Engineer: The target is a DUF2624 domain-containing protein from Lentibacillus.

Target sequence: MNDILKTIMMGKLKSLSEKELMGYARQYGFNLTQQEAQDMIAYIKQNQVDPFSEQGRTILFNDLASITDRQTAQKAERLFREIIKTYGIDHMF

Starting nanobody, numbered sequentially rather than by an antibody scheme: QVQLQESGGGLVQAGGSLRLSCAASGSTSSISRMGWYRQAPGKQREFVAISSPYGPVYAGSVKGRFTISRDNAKNTVYLQMNSLEPEDTAVYYCNVKQAGEYYWGQGTQVTVSA

Folding the sequences together gives this model.
């Protein structure tokens, strides 16, 4: 059960477009430049990311901070945590 | 304001190496992040390697072949490019973030022949 959900979530993450990412950021109260969104998407597609473990999240958001900045990466992490809490799945992360 | 000057581009055979340099001048205090991007004809500009306090990040296509390094005393970033492939042909741009703003160099052409 958890593996099926994780597979679906990874599929959505790997298929995320620049426009979708910028839209989600605006919806949740922050803006990404087109270049930043492009870089984040390229990073996610080109690298093995593991948002389901603490170590994997640490690596992911550190790398996103390098790509953008610390403040943007912190906002993206808060967005991630709010989403998983809203759907009641934060125990899986 | 920050001014960037790239150098080190050129023509090289596949399998060869080049080293790019980018020197930052002007108001260089608070430069926290320096990076290399590239743009091939007809494609969007994409990141290649980024150096920041959080460590280097590489595009998947160059990982293991390219190495970014930084000399903070000279405000200079380097890109060592090994095992070059024709697909690496592009204009390479240096980029820095300073005081919340992005600054770009003029670019240097890298051409990799088969």
């Amino acid at each position: 059960m958890n593996d099926i959900l994780k597979t679906i979530m990874m599929g959505k993450l790997k298929s995320l477009s620049e426009k979708e990412l910028m839209g989600y950021a605006r919806q949740y109260g922050f803006n990404l430049t087109q270049q930043e969104a492009q870089d984040m998407i390229a990073y996610i597609k080109q690298n093995q990311v593991d948002p389901f473990s603490e170590q994997g999240r640490t690596i992911l958001f550190n790398d996103l901070a390098s790509i953008t900045d610390r403040q943007t990466a912190q906002k993206a992490e808060r967005l991630f945590r709010e989403i998983i809490k809203t759907y009641g799945i934060d125990h899986m992360f | 304001q920050v001014q960037l000057q790239e150098s080190g581009g050129g023509l090289v055979q596949a399998g060869g190496s080049l080293r790019l340099s980018c020197a930052a001048s002007g108001s260089t205090s608070s430069i926290s992040r320096m990076g290399w991007y590239r743009q091939a004809p007809g494609k969007q500009r994409e990141f290649v390697a980024i150096s920041s306090p959080y460590g280097p990040v590489y595009a998947g296509s160059v990982k293991g072949r390219f190495t970014i390094s930084r000399d903070n005393a000279k405000n200079t970033v380097y890109l060592q490019m090994n095992s070059l492939e024709p697909e690496d042909t592009a204009v390479y741009y240096c980029n820095v973030k300073q005081a919340g703003e992005y600054y770009w160099g003029q670019g240097t052409q890298v051409t990799v022949s088969a």

Analyst: All structures and binding outcomes here are computed predictions, not measurements.

Engineer: The first step is Y58F, in the binder's CDR2. What happens?

Analyst: Predicted affinity is about the same. Tyrosine and phenylalanine both just graze target N47, so the hydroxyl appears to contribute little. The starting design remains the template, the best design so far and the basis for the next edit.

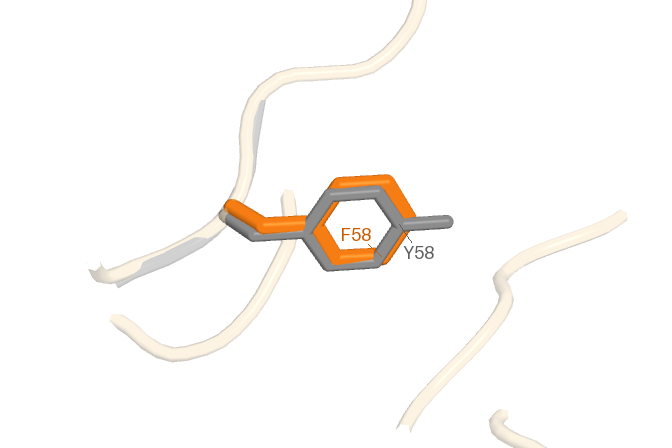
Y58F, with the old side chain gray and the new one orange; target residues, blue in the close-ups, are too distant to appear here. Dashes in these pictures mark polar contacts in a single prediction; a bond that most other predictions lack is treated as absent in the text.

Engineer: What about R33S+I50T+S52F+Y102L, across all three CDRs?

Analyst: It is predicted to bind far more weakly, and the template stays. In the template, binder R33 hydrogen-bonds to the backbone of target I67, binder I50 rests against that same residue, and binder S52 and Y102 hydrogen-bond to target S66 and E36 respectively. The variant cannot be placed reliably, so its contacts are unknown and no single edit can be blamed.

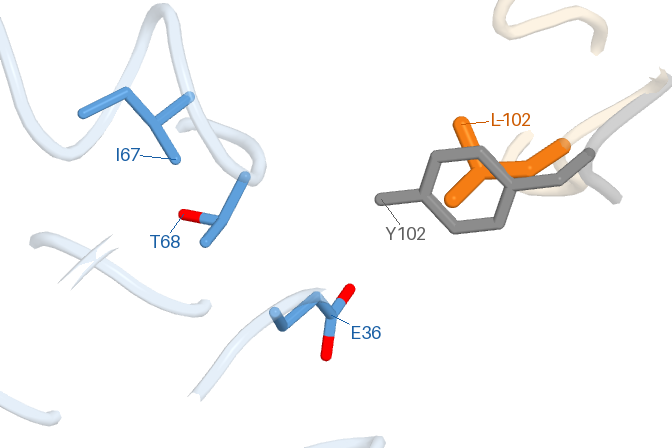
Y102L, overlaid on the template's pose, with target E36, I67 and T68.

Engineer: And I50Q alone?

Analyst: Predicted affinity decreases sharply, so isoleucine stays. No dependable binding arrangement emerges for the variant. Since this CDR2 position meets target I67, the likely problem is a polar amide replacing one partner in a hydrophobic contact.

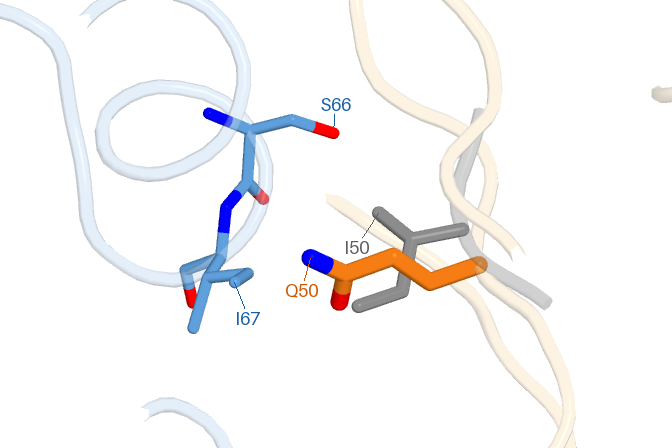
I50Q beside target S66 and I67.

Engineer: How does I50Y+V57W fare?

Analyst: The modelled interaction gets much weaker, and neither edit is kept. Binder I50 and V57 both lie against target I67, and the valine also meets target Y43 and D63. Two large rings may crowd this patch, though there is no trustworthy pose to confirm it.

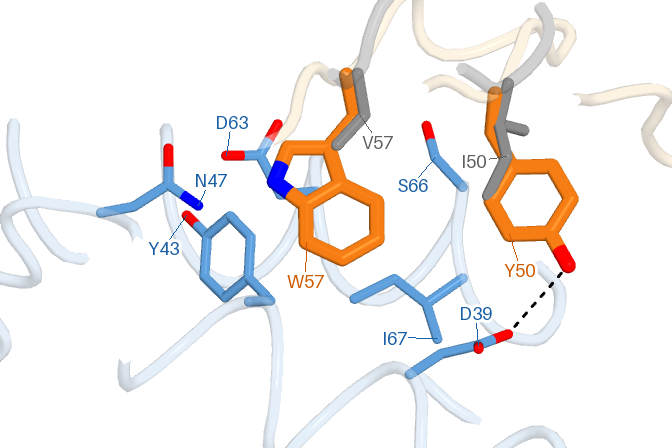
I50Y and V57W among target D39, Y43, N47, D63, S66 and I67.

Engineer: Next is Y102K, in CDR3.

Analyst: That variant is predicted to bind much more weakly and is dropped. Lysine turns the tyrosine's hydrogen bond with target E36 into a salt bridge, but binder K97 loses its own bridge to that glutamate, and the backbone of binder G55 loses its bond to target S66. The two lysines may be competing for one partner.

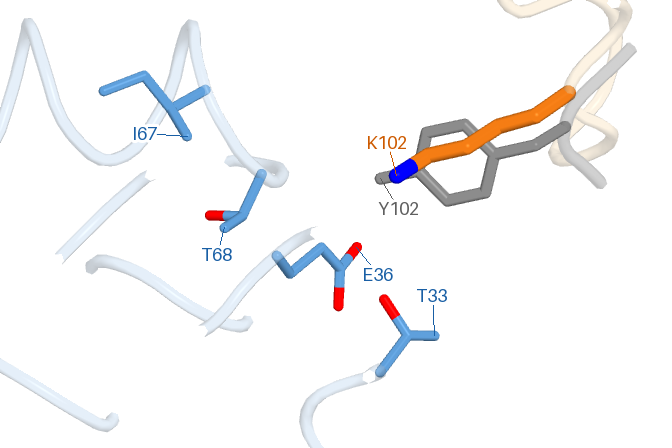
Y102K with target T33, E36, I67 and T68.

Engineer: What does Y54F+V57P do in CDR2?

Analyst: Predicted affinity decreases greatly, leaving the template unchanged. Binder F54 keeps the tyrosine's contacts with target A65 and R70 and adds S66. Binder P57 still meets target Y43 and D63 but trades I67 for S66. These modest shifts don't explain so large a loss; proline's constraint on the backbone is one possibility.

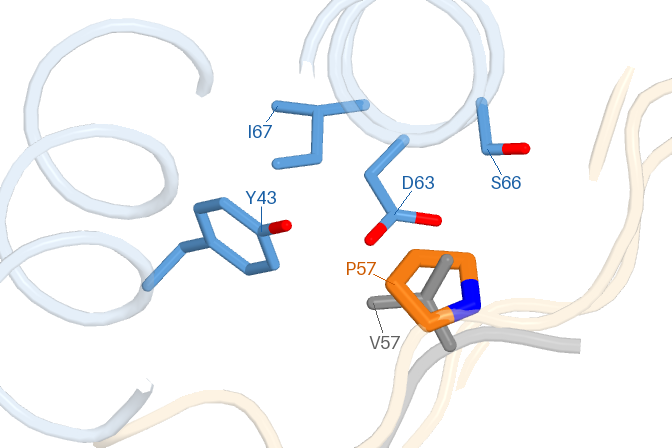
V57P with target Y43, D63, S66 and I67.

Engineer: And I31D+Y54V+P56I+A99D?

Analyst: This design is predicted to bind more tightly and becomes the template. Binder V54 keeps contact with target A65 and R70 and adds S66, which binder I56 now brushes too. Binder positions 31 and 99 have no lasting contact before or after.

In the framework, binder Q44 and E46 gain hydrogen bonds to target Q38 and Q46 respectively. Binder S52 shifts its bond to the backbone of target S66, while binder Y37 leaves target Q35 and binder Y102 loses its bond to target E36. The whole interface seems to settle differently, and no one edit can take the credit.

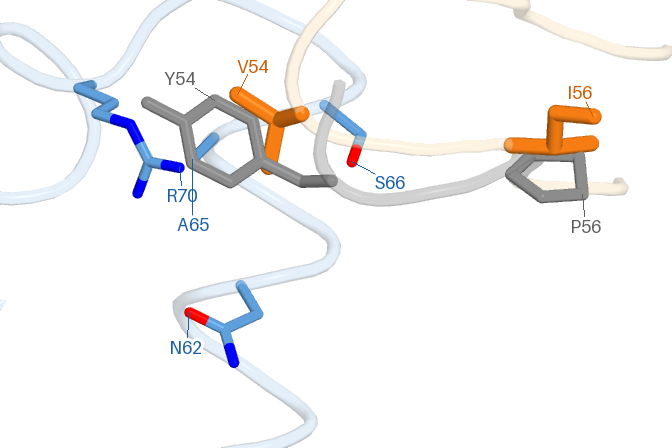
Y54V and P56I near target N62, A65, S66 and R70.

Engineer: From there, what comes of R33V+V54I+K97Q+Y102K?

Analyst: The modelled interaction gets far weaker, so all four are discarded. The template has salt bridges from binder R33 to target D39 and from binder K97 to target E36 and D69. Valine and glutamine cannot form those, which plausibly matters on this acidic surface. But the variant's placement is uncertain, and the other two edits also alter contacting residues.

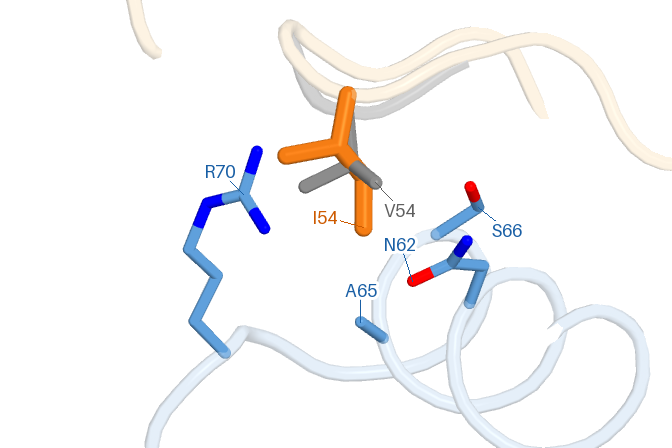
V54I, overlaid on the template's pose, with target N62, A65, S66 and R70.

Engineer: How about S52H+K97M?

Analyst: Predicted affinity decreases, and the template holds. Binder H52 stays against target S66 but bonds to the backbone of target T68 instead. Binder M97 only skims that threonine, whereas lysine paired with target E36 and D69. Losing those charge pairs is a reasonable explanation, although the histidine may contribute.

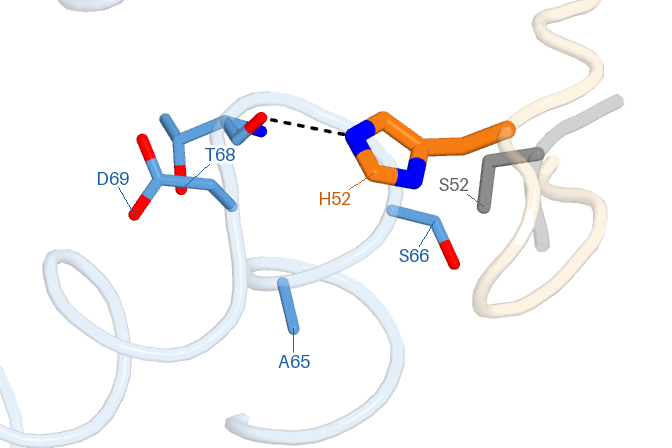
S52H with target A65, S66, T68 and D69.

Engineer: What is the prediction for R33I+V57Y?

Analyst: It is expected to bind far more weakly and is set aside. Isoleucine cannot reproduce the arginine's bonds to target D39 and the I67 backbone, and tyrosine adds bulk where valine fits against target Y43, D63 and I67. Either could hurt, but the variant has no reliable pose to inspect.

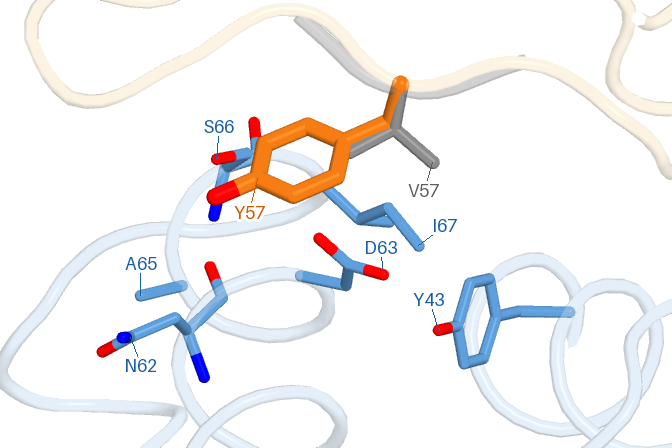
V57Y, overlaid on the template's pose, with target Y43, N62, D63, A65, S66 and I67.

Engineer: And G55S, in CDR2?

Analyst: Predicted affinity increases, and G55S joins the template. Glycine offered only a backbone hydrogen bond to target S66. Serine keeps it, nestles against target N62, and adds bonds to target D63, S66 and the N62 backbone. A small hydroxyl side chain seems well suited to this polar stretch of helix. Other contacts shift too: binder R33, for example, gives up target D39 and gains the S66 backbone. As this edit comes alone, the net gain belongs to it.

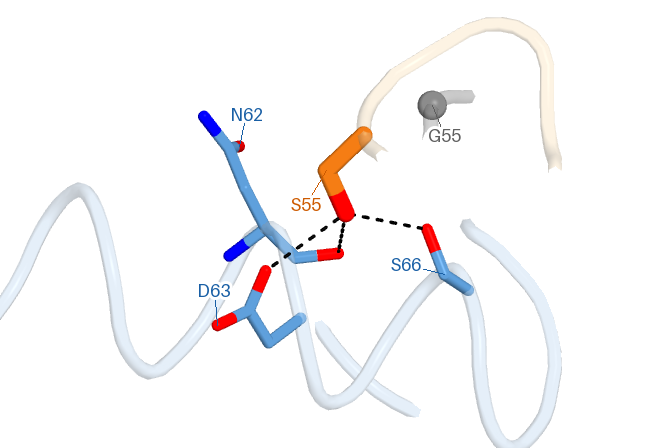
G55S with target N62, D63 and S66.

Engineer: What follows from R33N+V54Y?

Analyst: The modelled interaction is essentially unchanged, and so is the template. In CDR1, binder N33 bonds to the backbone of target A65 and S66, where arginine reached S66 and I67. Binder Y54 sits more fully against target N62, A65 and R70 than valine did, but binder K97 loses its bridge to target D69. Gains and losses may cancel.

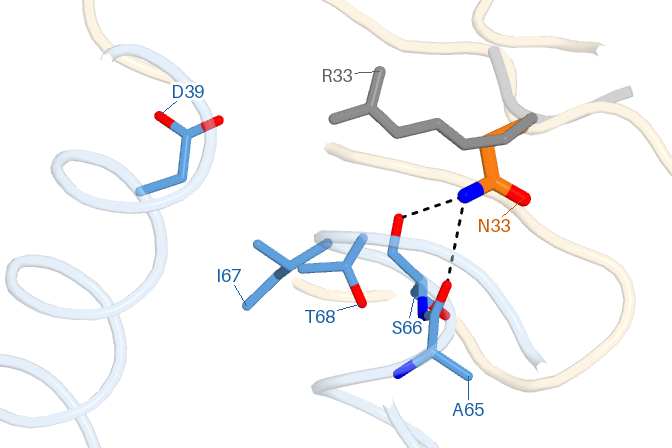
R33N with target D39, A65, S66, I67 and T68.

Engineer: And V54Y+Y102R?

Analyst: Predicted affinity stays about level, so the pair isn't adopted. Binder Y54 again lies against target N62, A65 and R70, and binder R102 forms a salt bridge with target E36 in place of the tyrosine's hydrogen bond and packing. Contacts that look attractive need not add up to a net gain.

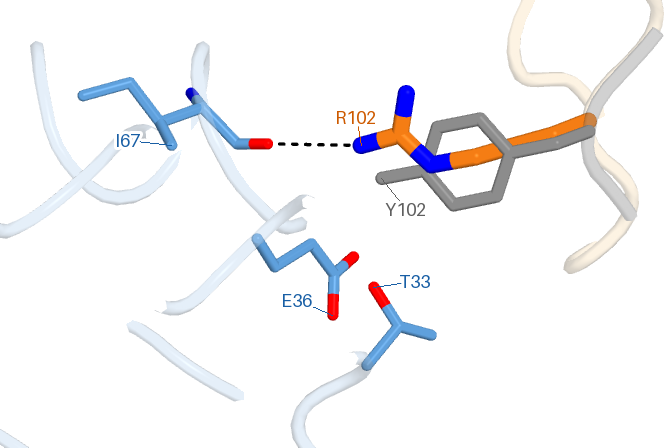
Y102R with target T33, E36 and I67.

Engineer: What about R33N+I56L?

Analyst: This pair is predicted to bind more weakly and isn't kept. Binder N33 bonds to the backbone of target A65, S66 and T68, while binder L56 loses the isoleucine's faint contact with target D63. Its neighbour, binder S55, loses bonds to target N62 and S66. That disturbance may outweigh the new contacts forming around target I67.

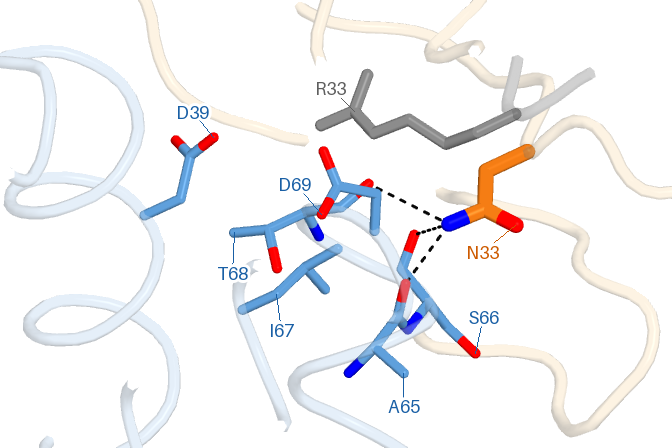
R33N near target D39 and the stretch from A65 to D69.

Engineer: And R33N+Y102R?

Analyst: The modelled interaction gets stronger, making this the new template. Binder N33 rests on target S66 and bonds to the backbone of target A65, S66 and T68. Binder R102 keeps the tyrosine's packing on target E36, forms a salt bridge with it, and reaches the backbone of target I67, previously a partner of binder R33. Binder K97 also settles against target T68 and D69.

Neither edit helped when paired with V54Y, so they may cooperate, with the shorter residue at 33 leaving room for arginine at 102.

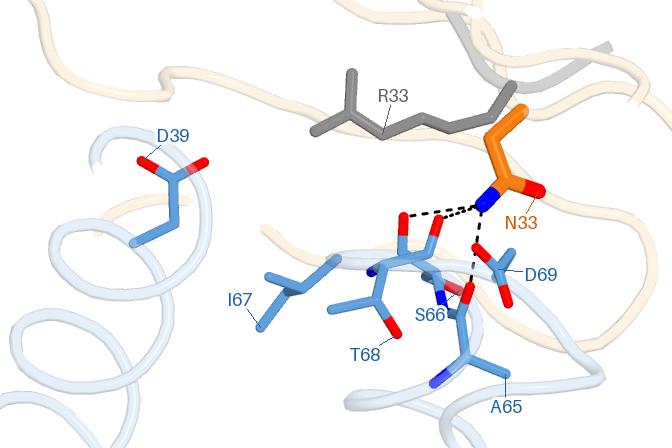
R33N alongside target D39, A65, S66, I67, T68 and D69.

Engineer: What does N33D+V54P+V57I+A59L give?

Analyst: A large decrease in predicted affinity, so the template stands. Aspartate lacks the amide that lets binder N33 donate hydrogen bonds to the target backbone. The other edits reshape residues touching target N62, Y43, D63 and, lightly, Q46. With no credible pose for the variant, the cause remains open.

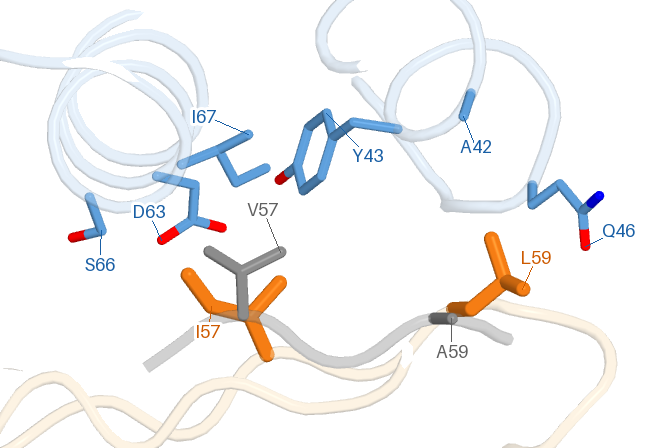
V57I and A59L with target A42, Y43, Q46, D63, S66 and I67.

Engineer: How does S52G+V54D+V57N+R102H compare?

Analyst: It is predicted to bind much more weakly and is discarded. Binder D54 gains a salt bridge to target R70, and binder N57 a hydrogen bond to target D63. However, binder positions 52 and 55 stop hydrogen-bonding to target S66, and binder I50 comes off target I67. Binder H102 still touches target E36, but without the arginine's salt bridge or backbone bond. The new polar contacts apparently cannot make up for these losses.

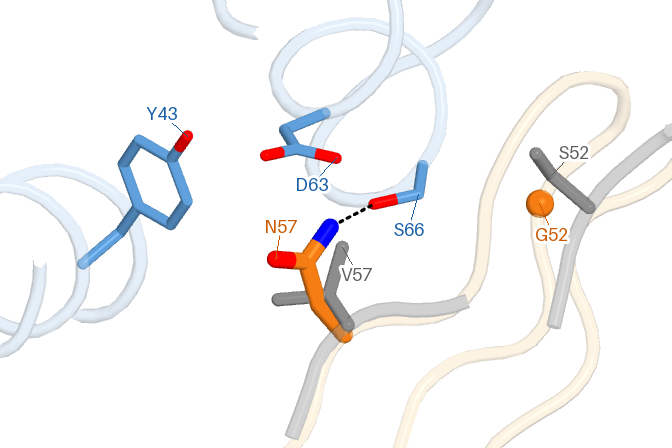
V57N and S52G with target Y43, D63 and S66.

Engineer: And N33I+V54Y+S55G+R102Y?

Analyst: The modelled interaction becomes far weaker, and nothing carries forward. Binder I33 touches target S66 without the asparagine's bonds to the backbone, binder G55 loses the serine's network, and binder Y102 retains only a hydrogen bond to target E36. Broader packing by binder Y54 seems a poor substitute.

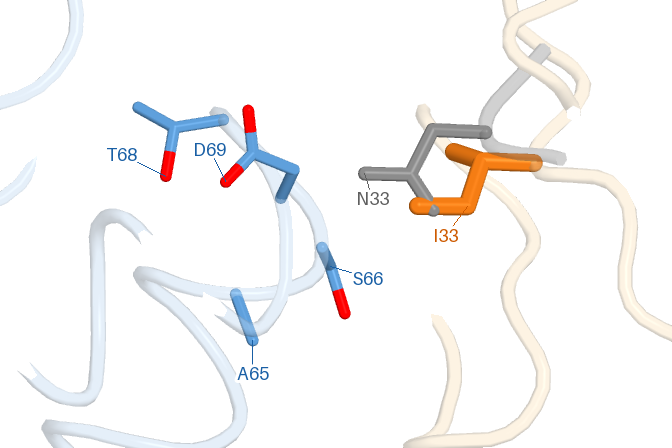
N33I with target A65, S66, T68 and D69.

Engineer: What happens with S52N+S55A+I56P+A59P?

Analyst: Predicted affinity decreases steeply, so the template is retained. Binder N52 preserves the contacts with target S66, but binder A55 has no lasting contact where serine engaged target N62, D63 and S66. Binder P56 loses a light touch on target D63, and binder P59 only grazes target Q46 and N47. The missing hydroxyl at 55 is a likely factor, though the prolines could also distort CDR2.

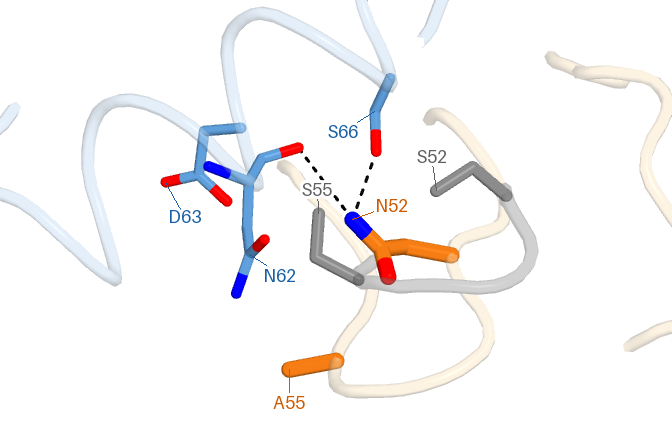
S55A and S52N with target N62, D63 and S66.

Engineer: Which design is best overall?

Analyst: The one carrying I31D+R33N+Y54V+G55S+P56I+A99D+Y102R. It is predicted to bind far more tightly than the start, with a confidently modelled interface.

Its sequence is: QVQLQESGGGLVQAGGSLRLSCAASGSTSSDSNMGWYRQAPGKQREFVAISSPVSIVYAGSVKGRFTISRDNAKNTVYLQMNSLEPEDTAVYYCNVKQDGERYWGQGTQVTVSA

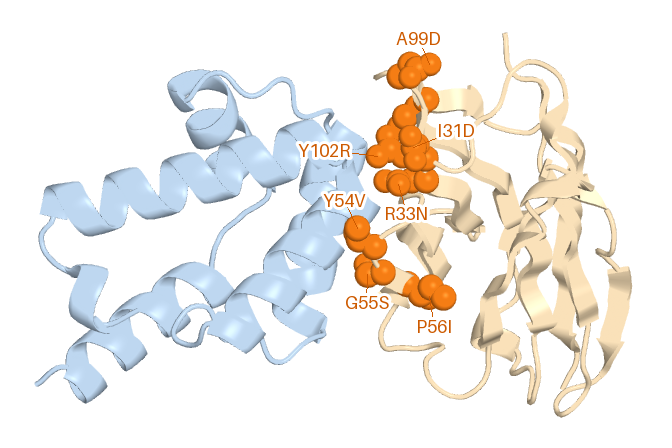
The final complex, with the target pale blue, the binder pale orange and side chains that differ from the start as orange spheres.

Engineer: So what does this target want from a binder?

Analyst: The predictions favor compact hydrogen-bonding side chains along target N62 to T68: serines at binder 52 and 55, and asparagine at 33 when paired with arginine at 102. They favor modest hydrophobic residues beside these, with binder I50 against target I67 and binder V57 against target Y43 and D63. The target's acidic E36 is met by binder K97 and R102, with the lysine also reaching target D69. Binder framework residues Y37, Q44, R45, F47 and W104 cover target Q35, Q38 and D39, though no step tests them.

There appears to be some latitude at binder 54 and 58. The clearest edits to avoid are I50Q and Y102K, each unfavorable alone in the starting design. Combined edits also argue against large rings at binder 50 or 57, proline at 57, removing the charge at 97, and stripping the hydrogen-bonding groups from 33, 52 or 55.